Substitution variants of a nanobody against a haloacid dehalogenase-like hydrolase

Target, a haloacid dehalogenase-like hydrolase from Rhodospirillales: METSPLSDPAPRTRLTPPLLPTLSPDSPVSGPAAAAPPVCGPSGVAFFDFDGTLIHGDSLPMFVGEVIGRRRAALALADAIRSAMHRHVRGRGPGCDFPGSVKAIYLKRTLRGLPVADALAAAERMIPRVRWHQPMLEVLKEHRRQGRRVVVATGALDLYMPALLRGLEVDDLLATGMEVVDGKLTGRLSTANCVRLDKAERVTAWIAGNGPVAATWGYGNHPSDLPMLALMHKGEVIRIRRRSNRR

Starting binder, a 122-residue nanobody: EVQLVESGGGLVQPGGSLTLSCAASGFTGIVLRMAWYRQAPGKKRELVAGILINGTTEYMDSVKGRFTISRDNAKNSVYLQMNSLRAEDTAVYYCAASSSYSGLPTGPYDYWGQGTLVTVSS

Predicted complex (target, then binder):
Amino acid sequence: METSPLSDPAPRTRLTPPLLPTLSPDSPVSGPAAAAPPVCGPSGVAFFDFDGTLIHGDSLPMFVGEVIGRRRAALALADAIRSAMHRHVRGRGPGCDFPGSVKAIYLKRTLRGLPVADALAAAERMIPRVRWHQPMLEVLKEHRRQGRRVVVATGALDLYMPALLRGLEVDDLLATGMEVVDGKLTGRLSTANCVRLDKAERVTAWIAGNGPVAATWGYGNHPSDLPMLALMHKGEVIRIRRRSNRR
Amino acid sequence: EVQLVESGGGLVQPGGSLTLSCAASGFTGIVLRMAWYRQAPGKKRELVAGILINGTTEYMDSVKGRFTISRDNAKNSVYLQMNSLRAEDTAVYYCAASSSYSGLPTGPYDYWGQGTLVTVSS
């Protein structure tokens, strides 16, 4: 077992709470003398949520808008919320997941029967519409500069996320999988919805399969990412209030 | 049942060209990564080229400029165009695929084909 004492990650000083890009000149600040030998082994991994963390807003309605049109996507979302509310009022019991119910209804009503090729084309059309949270992108880039692996862990779909991650130095993606039969989406998931406890399980499995890691950082939003953030040596809750900031 | 079927191997002279094809079937999720590996006699299996569903590619250094990986997402197929072949390229070539995303094609792959032999000889 290569597991180090997780209570004492070496570069703690660079994990201050601020949401905004904190260049941490005091993160492992013992830069090598010019002739220092190469550092062997992993220095750590940073996990990033996507929606509301790396980008402003929610990627799923944007994707569905590219598939069926923005008007129909908005109507389908309202309809999914209405249907989930009906289900919630009549069938509420322990473990009800209202946001998960909305998502399941939305996906089935908007993506069922869609050819994968068409979904991938819609993902490409999303790219210019994404509103990146620039301060958080700078945090991601700083982890890369420090030699850390970067993992995106998101409830967003594996169907469109790779297109959006093009050009970012992201090592791995933990996302919600869509079921495919005969080249078409069924509207059902092929994995658990990668949120809350299921996201934390995915992150745990990633660490176990991709070790050794010296330290872990996490960036996500309240409350859905709290289980993932609790696993981190340095977990940070991101709260975005920026309207727009062209960069 | 997931199956990966390679084709296009054979005997070719040094300096020649071949195109390998691999068709993936039986996946119930999105095929996020595909790659070609090779194994020469007495050597470990090594990555030749990888391609992500978003078109991002990576190549081992010795094949850069000579080999081109591509994929057809509608068919779940991956291709390896091999040009300027050398005796050192002689190996069994394997197709690999995964429903897990990685930004690096060097990660583990869940599914493997049976292999197709490429022999580069005078």

The site combined hydrophobic surfaces with acidic loops. Binder CDR1 lay against target Val116, Asp158, Leu159 and Val180, CDR2 met the helical residues Leu120, Pro162 and Arg166, and CDR3 ran along Asp171, Asp172 and Leu173. Numbering is sequential along each chain and follows no antibody scheme. None of these binders was made or assayed; all structures and outcomes were computed.

1. For the N54E, T56Q variant, the predicted verdict was a greatly impaired binder, and the start remained the incumbent. Binder Asn54 had packed against target Pro162 and hydrogen-bonded to its backbone, whereas binder Thr56 only grazed target Arg166. Losing the asparagine seemed the likelier cause, but no reliable pose emerged.

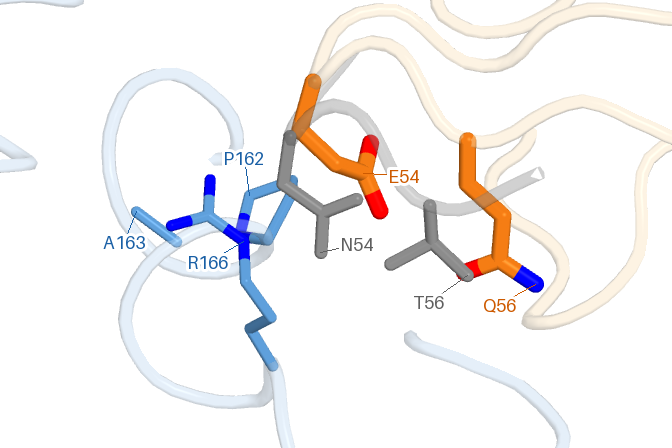
N54E and T56Q near target Pro162, Ala163 and Arg166, with old side chains gray, new ones orange and target residues blue. In every panel, a dashed line is a polar contact in that particular model; only those that persist from model to model count as bonds in the text.

2. G103R with P108Y yielded a binder predicted to grip more firmly, and it became the incumbent. Binder Arg103 kept the glycine's backbone hydrogen bond to target Asp171, added a salt bridge to it and packed against it and Val170. These gains plausibly outweighed the nearby positive charge of target Arg144. In the shifted pose, binder Ile30 left target Val116, and binder Tyr108 made no lasting contact.

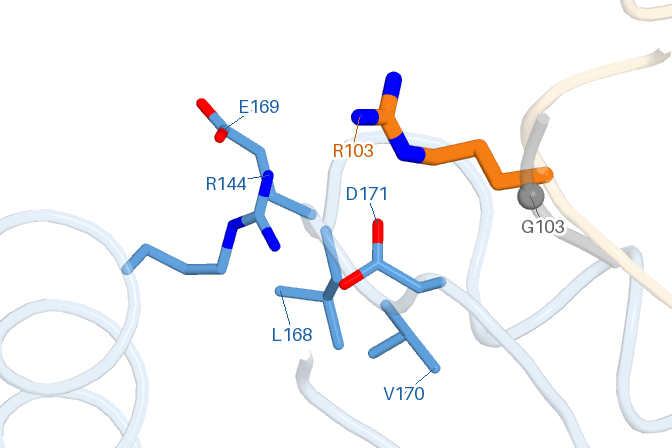
G103R beside target Arg144, Val170 and Asp171.

3. Set against the incumbent, the G29F, L104R, T106D variant was superior in predicted binding and was carried forward. Unlike the leucine, binder Arg104 engaged the target, hydrogen-bonding to Asn210 and lying against Arg149 despite their like charges. Binder position 29 stayed marginal and 106 unengaged. As the pose shifted, binder Tyr101 gained a backbone hydrogen bond with target Leu173, Ile30 regained target Val116 and Arg103 left target Val170. Arg104 was a plausible contributor, though not isolated.

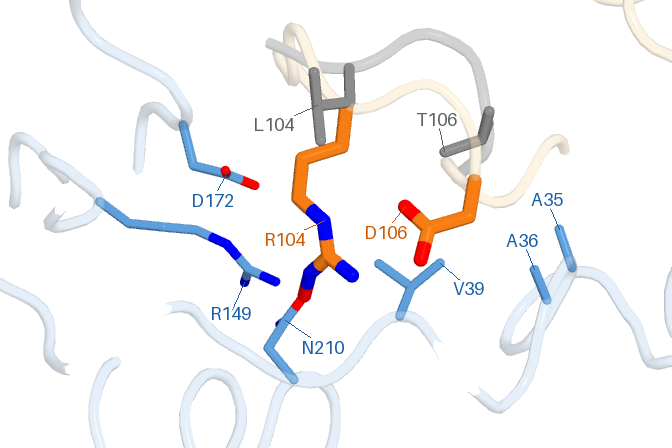
L104R and T106D near target Arg149, Asp172 and Asn210, with the old binder overlaid on the new pose.

4. Carrying I53V and G107M, the modelled complex appeared about as stable as the incumbent, which was retained. Binder Val53 covered target Leu120 and Pro162 as isoleucine had, suggesting that a smaller branched hydrophobe sufficed. Binder position 107 remained without a steady partner.

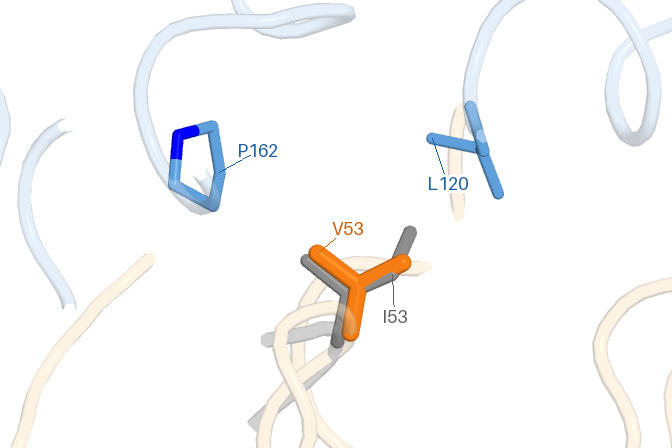
I53V beside target Leu120 and Pro162.

5. For L32Y with R104E, the computed verdict was a severely impaired binder. Binder Leu32 had rested on target Asp158, and binder Arg104 had bonded to target Asn210. Tyrosine may have crowded the first site, or glutamate been repelled by target Asp172, but no dependable pose was available to judge.

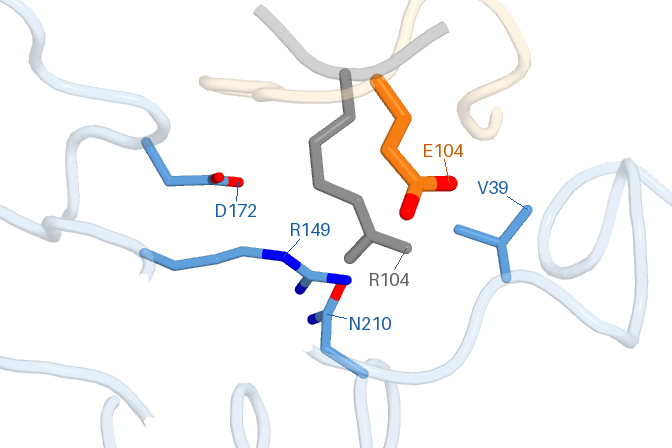
R104E overlaid on the earlier pose, near target Arg149, Asp172 and Asn210.

6. Y101R with Y109M gave a binder expected to hold the target far less firmly. Binder Tyr101 had packed against target Pro162, Leu165, Asp172 and Leu173. Arginine only skimmed this largely nonpolar patch, which probably suited a ring better, and the backbone hydrogen bonds from binder positions 101 and 103 to target Leu173 and Asp171 disappeared. Y109M removed just a glancing contact with target Pro17.

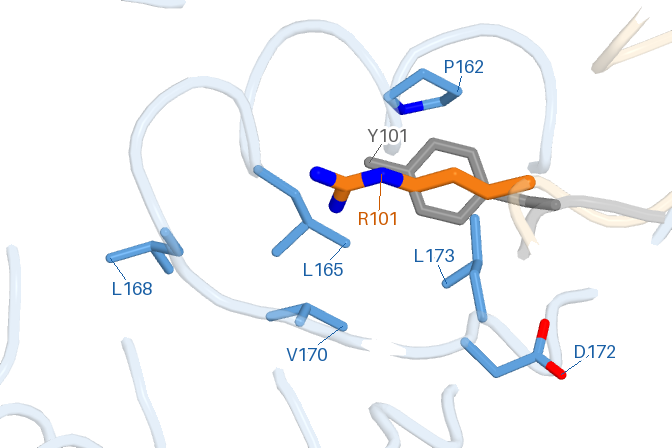
Y101R among target Pro162, Leu165, Asp172 and Leu173.

7. Compared with the incumbent, the Y101V, R104A variant was far inferior in predicted binding. Binder Val101 still touched target Asp172 and Leu173, but lost Pro162, Leu165 and the backbone bond, while binder Ala104 had no steady contact. Hydrophobicity without reach seemed insufficient at 101, although either truncation could have been costly.

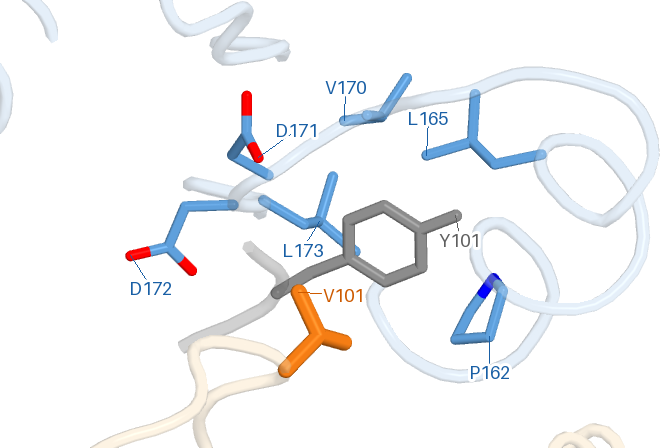
Y101V among target Pro162, Leu165, Asp172 and Leu173.

8. With I30Q and D106M, the modelled complex looked much less stable. Binder Ile30 had nestled among target Val116, Asp158, Leu159 and Val180; glutamine merely brushed this surface, and the binder adopted a different pose. Since binder position 106 stayed unengaged, a polar amide at a mostly hydrophobic site was the likelier problem.

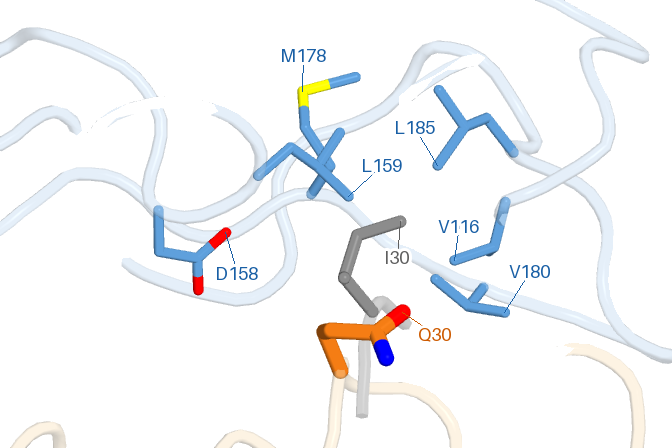
I30Q among target Val116, Asp158, Leu159 and Val180.

9. The predicted verdict on N54D with S102M was a strongly impaired binder. Binder Asp54 formed a salt bridge with target Arg166 but lacked the amide that had donated a hydrogen bond to the target Pro162 backbone. Binder Met102 lost the serine's hydrogen bond to target Asp172. This variant alone could not separate the two effects.

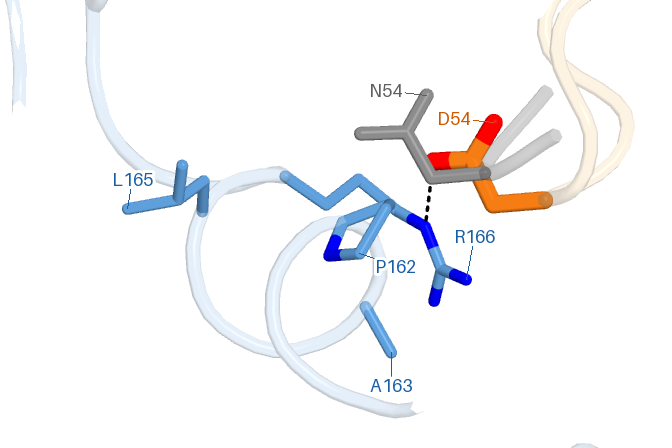
N54D beside target Pro162 and Arg166.

10. F29G, N54D and G107A yielded a binder predicted to grip about as firmly, leaving the incumbent in place. Binder Asp54 again traded target Pro162 for Arg166, while binder position 29 stayed marginal and 107 unengaged. Aspartate was thus tolerable here, which pointed toward S102M in variant 9, although new contacts, including a salt bridge from binder Arg104 to target Asp172, may have compensated.

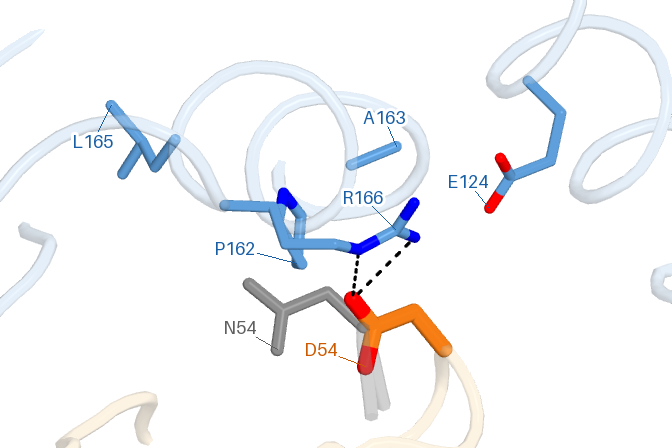
N54D near target Glu124, Pro162 and Arg166.

11. Against the incumbent, the computed binding of the L32R, I53S variant was far inferior. In a different pose, binder Arg32 formed a salt bridge with target Asp158, where leucine had packed, but binder Ser53 lost target Leu120 and Pro162. The new charge pair apparently could not replace the lost packing.

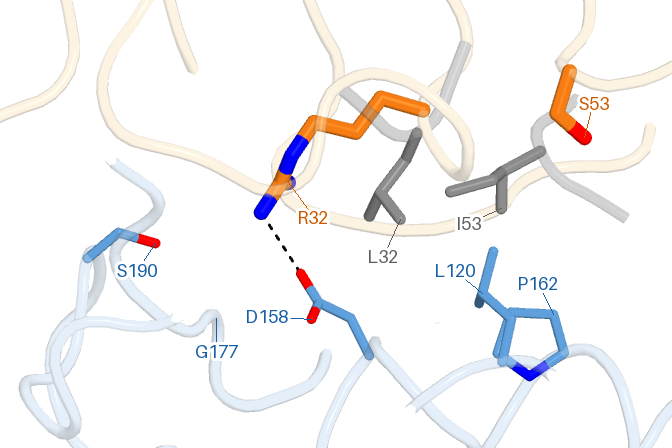
L32R and I53S near target Leu120, Asp158 and Pro162.

12. Carrying S102N and D106W, the complex was predicted to be less stable. Binder Asn102, though polar, did not reproduce the serine's bond to target Asp172, and binder Tyr101 lost its backbone bond to target Leu173. Binder Trp106 found a new contact with target Leu6, seemingly too little to offset these losses.

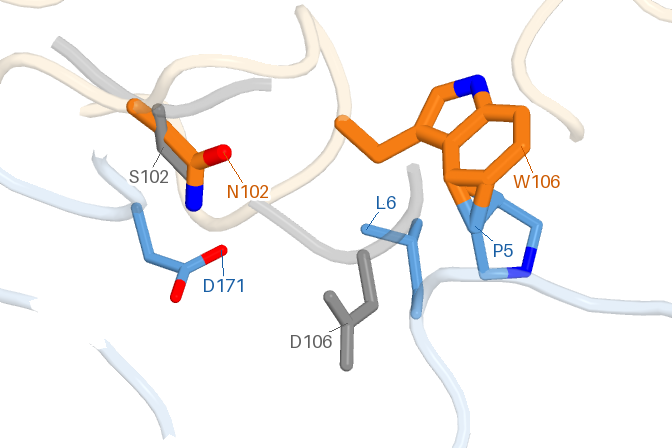
D106W and S102N near target Pro5, Leu6 and Asp171, with the old binder overlaid on the new pose.

13. For F27V, I30V and N54L, the predicted verdict was a much poorer binder. Binder Phe27 had scarcely reached target Val180, but the other substitutions shortened the well-packed binder Ile30 and removed the amide that bonded to target Pro162. The variant could not be placed with confidence, so the cause remained unresolved.

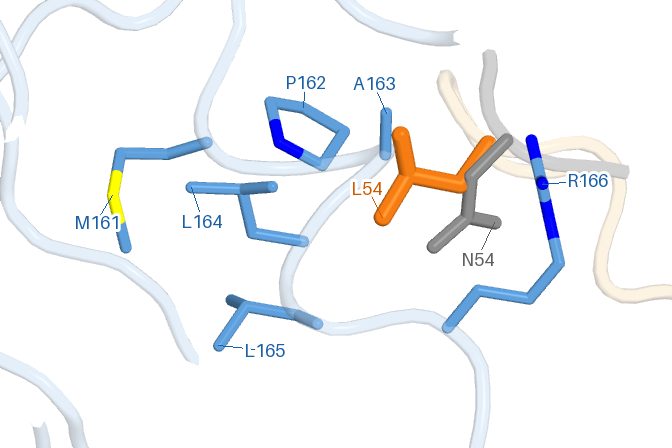
N54L overlaid on the earlier pose, near target Pro162 and Arg166.

14. S102D with R103E produced a binder expected to grip far less firmly. Binder Asp102 gained a salt bridge with target Arg149 but sat close to the like-charged Asp172. Binder Glu103 lost the arginine's hydrogen bonds to the backbones of target Leu168 and Asp171. Repulsion from this acidic stretch was a reasonable explanation.

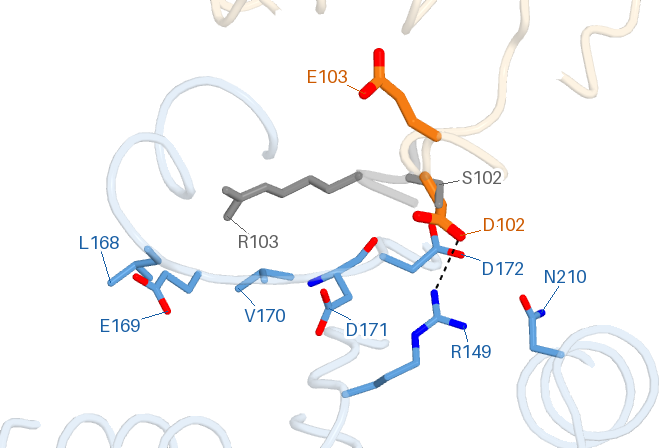
S102D and R103E near target Arg149, Leu168, Asp171 and Asp172.

15. Set beside the incumbent, the I53H, R104S, Y111L variant was far inferior in predicted binding. No credible pose resulted. The more polar histidine may have fitted poorly on target Leu120 and Pro162, and serine lacked the arginine's reach toward target Asn210. Binder Tyr111 had made no persistent contact.

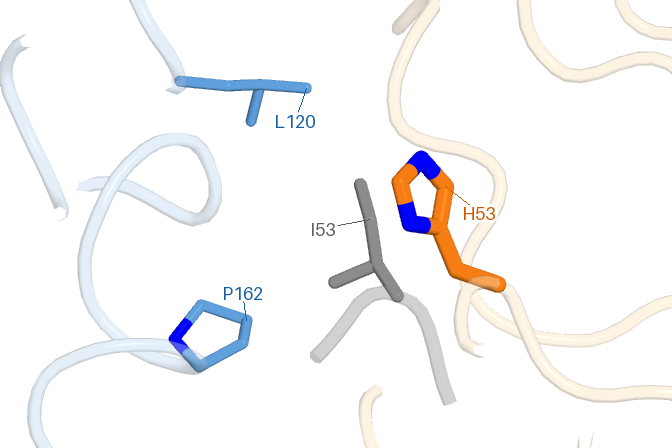
I53H beside target Leu120 and Pro162.

16. With T28V, Y101R and D106E, the modelled complex appeared far less stable. The binder sat differently, its Arg101 leaving the tyrosine's patch for a salt bridge with target Asp158 and hydrogen bonds to Met178 and Ser190. Binder Val28 touched target Val180 without the former backbone bond, and binder Glu106 approached the like-charged target Asp172. The new polar contacts apparently did not make up for the original arrangement.

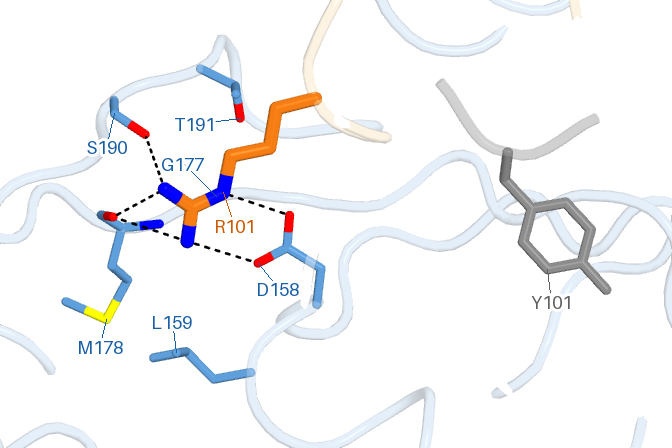
Y101R near target Asp158, Met178 and Ser190, with the old binder overlaid on the new pose.

17. For G107A with Y108P, the predicted verdict was an improved binder, which became the incumbent. Restoring the starting proline removed a contact that binder Tyr108 had by then made with target Pro17, and neither new residue steadily touched the target. In the shifted pose, binder Arg104 gained a salt bridge with target Asp172. Loop stiffening might have helped, but the substituted residues' own contacts did not explain the gain.

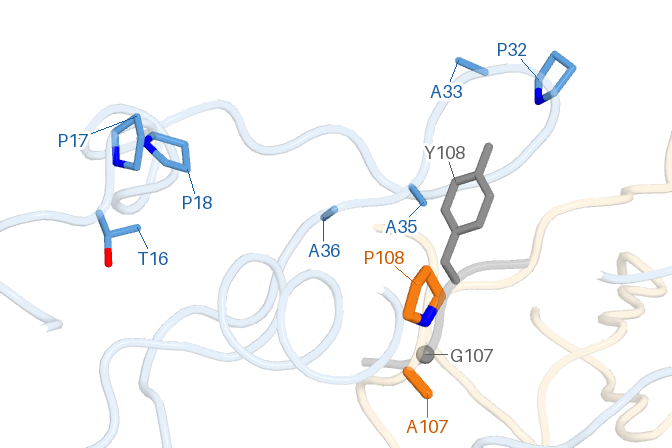
Y108P and G107A near target Pro17, Pro18 and Pro32.

Variant 17 was the best overall and was predicted to bind far better than the start, from which it differed by G29F, G103R, L104R, T106D and G107A.

Final binder: EVQLVESGGGLVQPGGSLTLSCAASGFTFIVLRMAWYRQAPGKKRELVAGILINGTTEYMDSVKGRFTISRDNAKNSVYLQMNSLRAEDTAVYYCAASSSYSRRPDAPYDYWGQGTLVTVSS

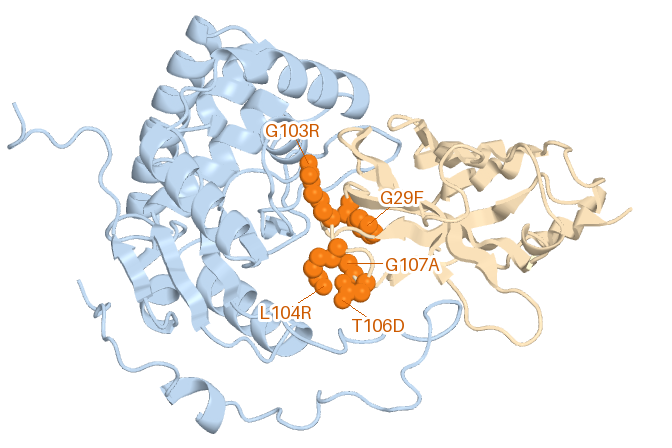
The final complex, with the target pale blue, the binder pale orange and side chains differing from the start as orange spheres.

The predictions favored a binder combining hydrophobic anchors with a CDR3 hydrogen-bonded to the backbone of target Asp171 and Leu173. The anchors were isoleucine at binder position 30 against target Val116, Leu159 and Val180, isoleucine or valine at 53 against target Leu120 and Pro162, and tyrosine at 101 across target Pro162, Leu165 and Leu173. Binder Thr28, Leu32, Asn54 and framework Asn73 added supporting contacts, with aspartate tolerated at 54 in one combination. Facing target Asp171 and Asp172, the preferred binder residues were a small hydrogen-bonding serine at 102 and arginines at 103 and 104.

Because substitutions came in groups, these individual preferences remained inferences. The predictions disfavored variants with polar residues at binder positions 30 or 53, larger residues at 32 or 102, glutamate or leucine at 54, arginine or valine at 101, short side chains at 104, or acidic ones at 102 to 104.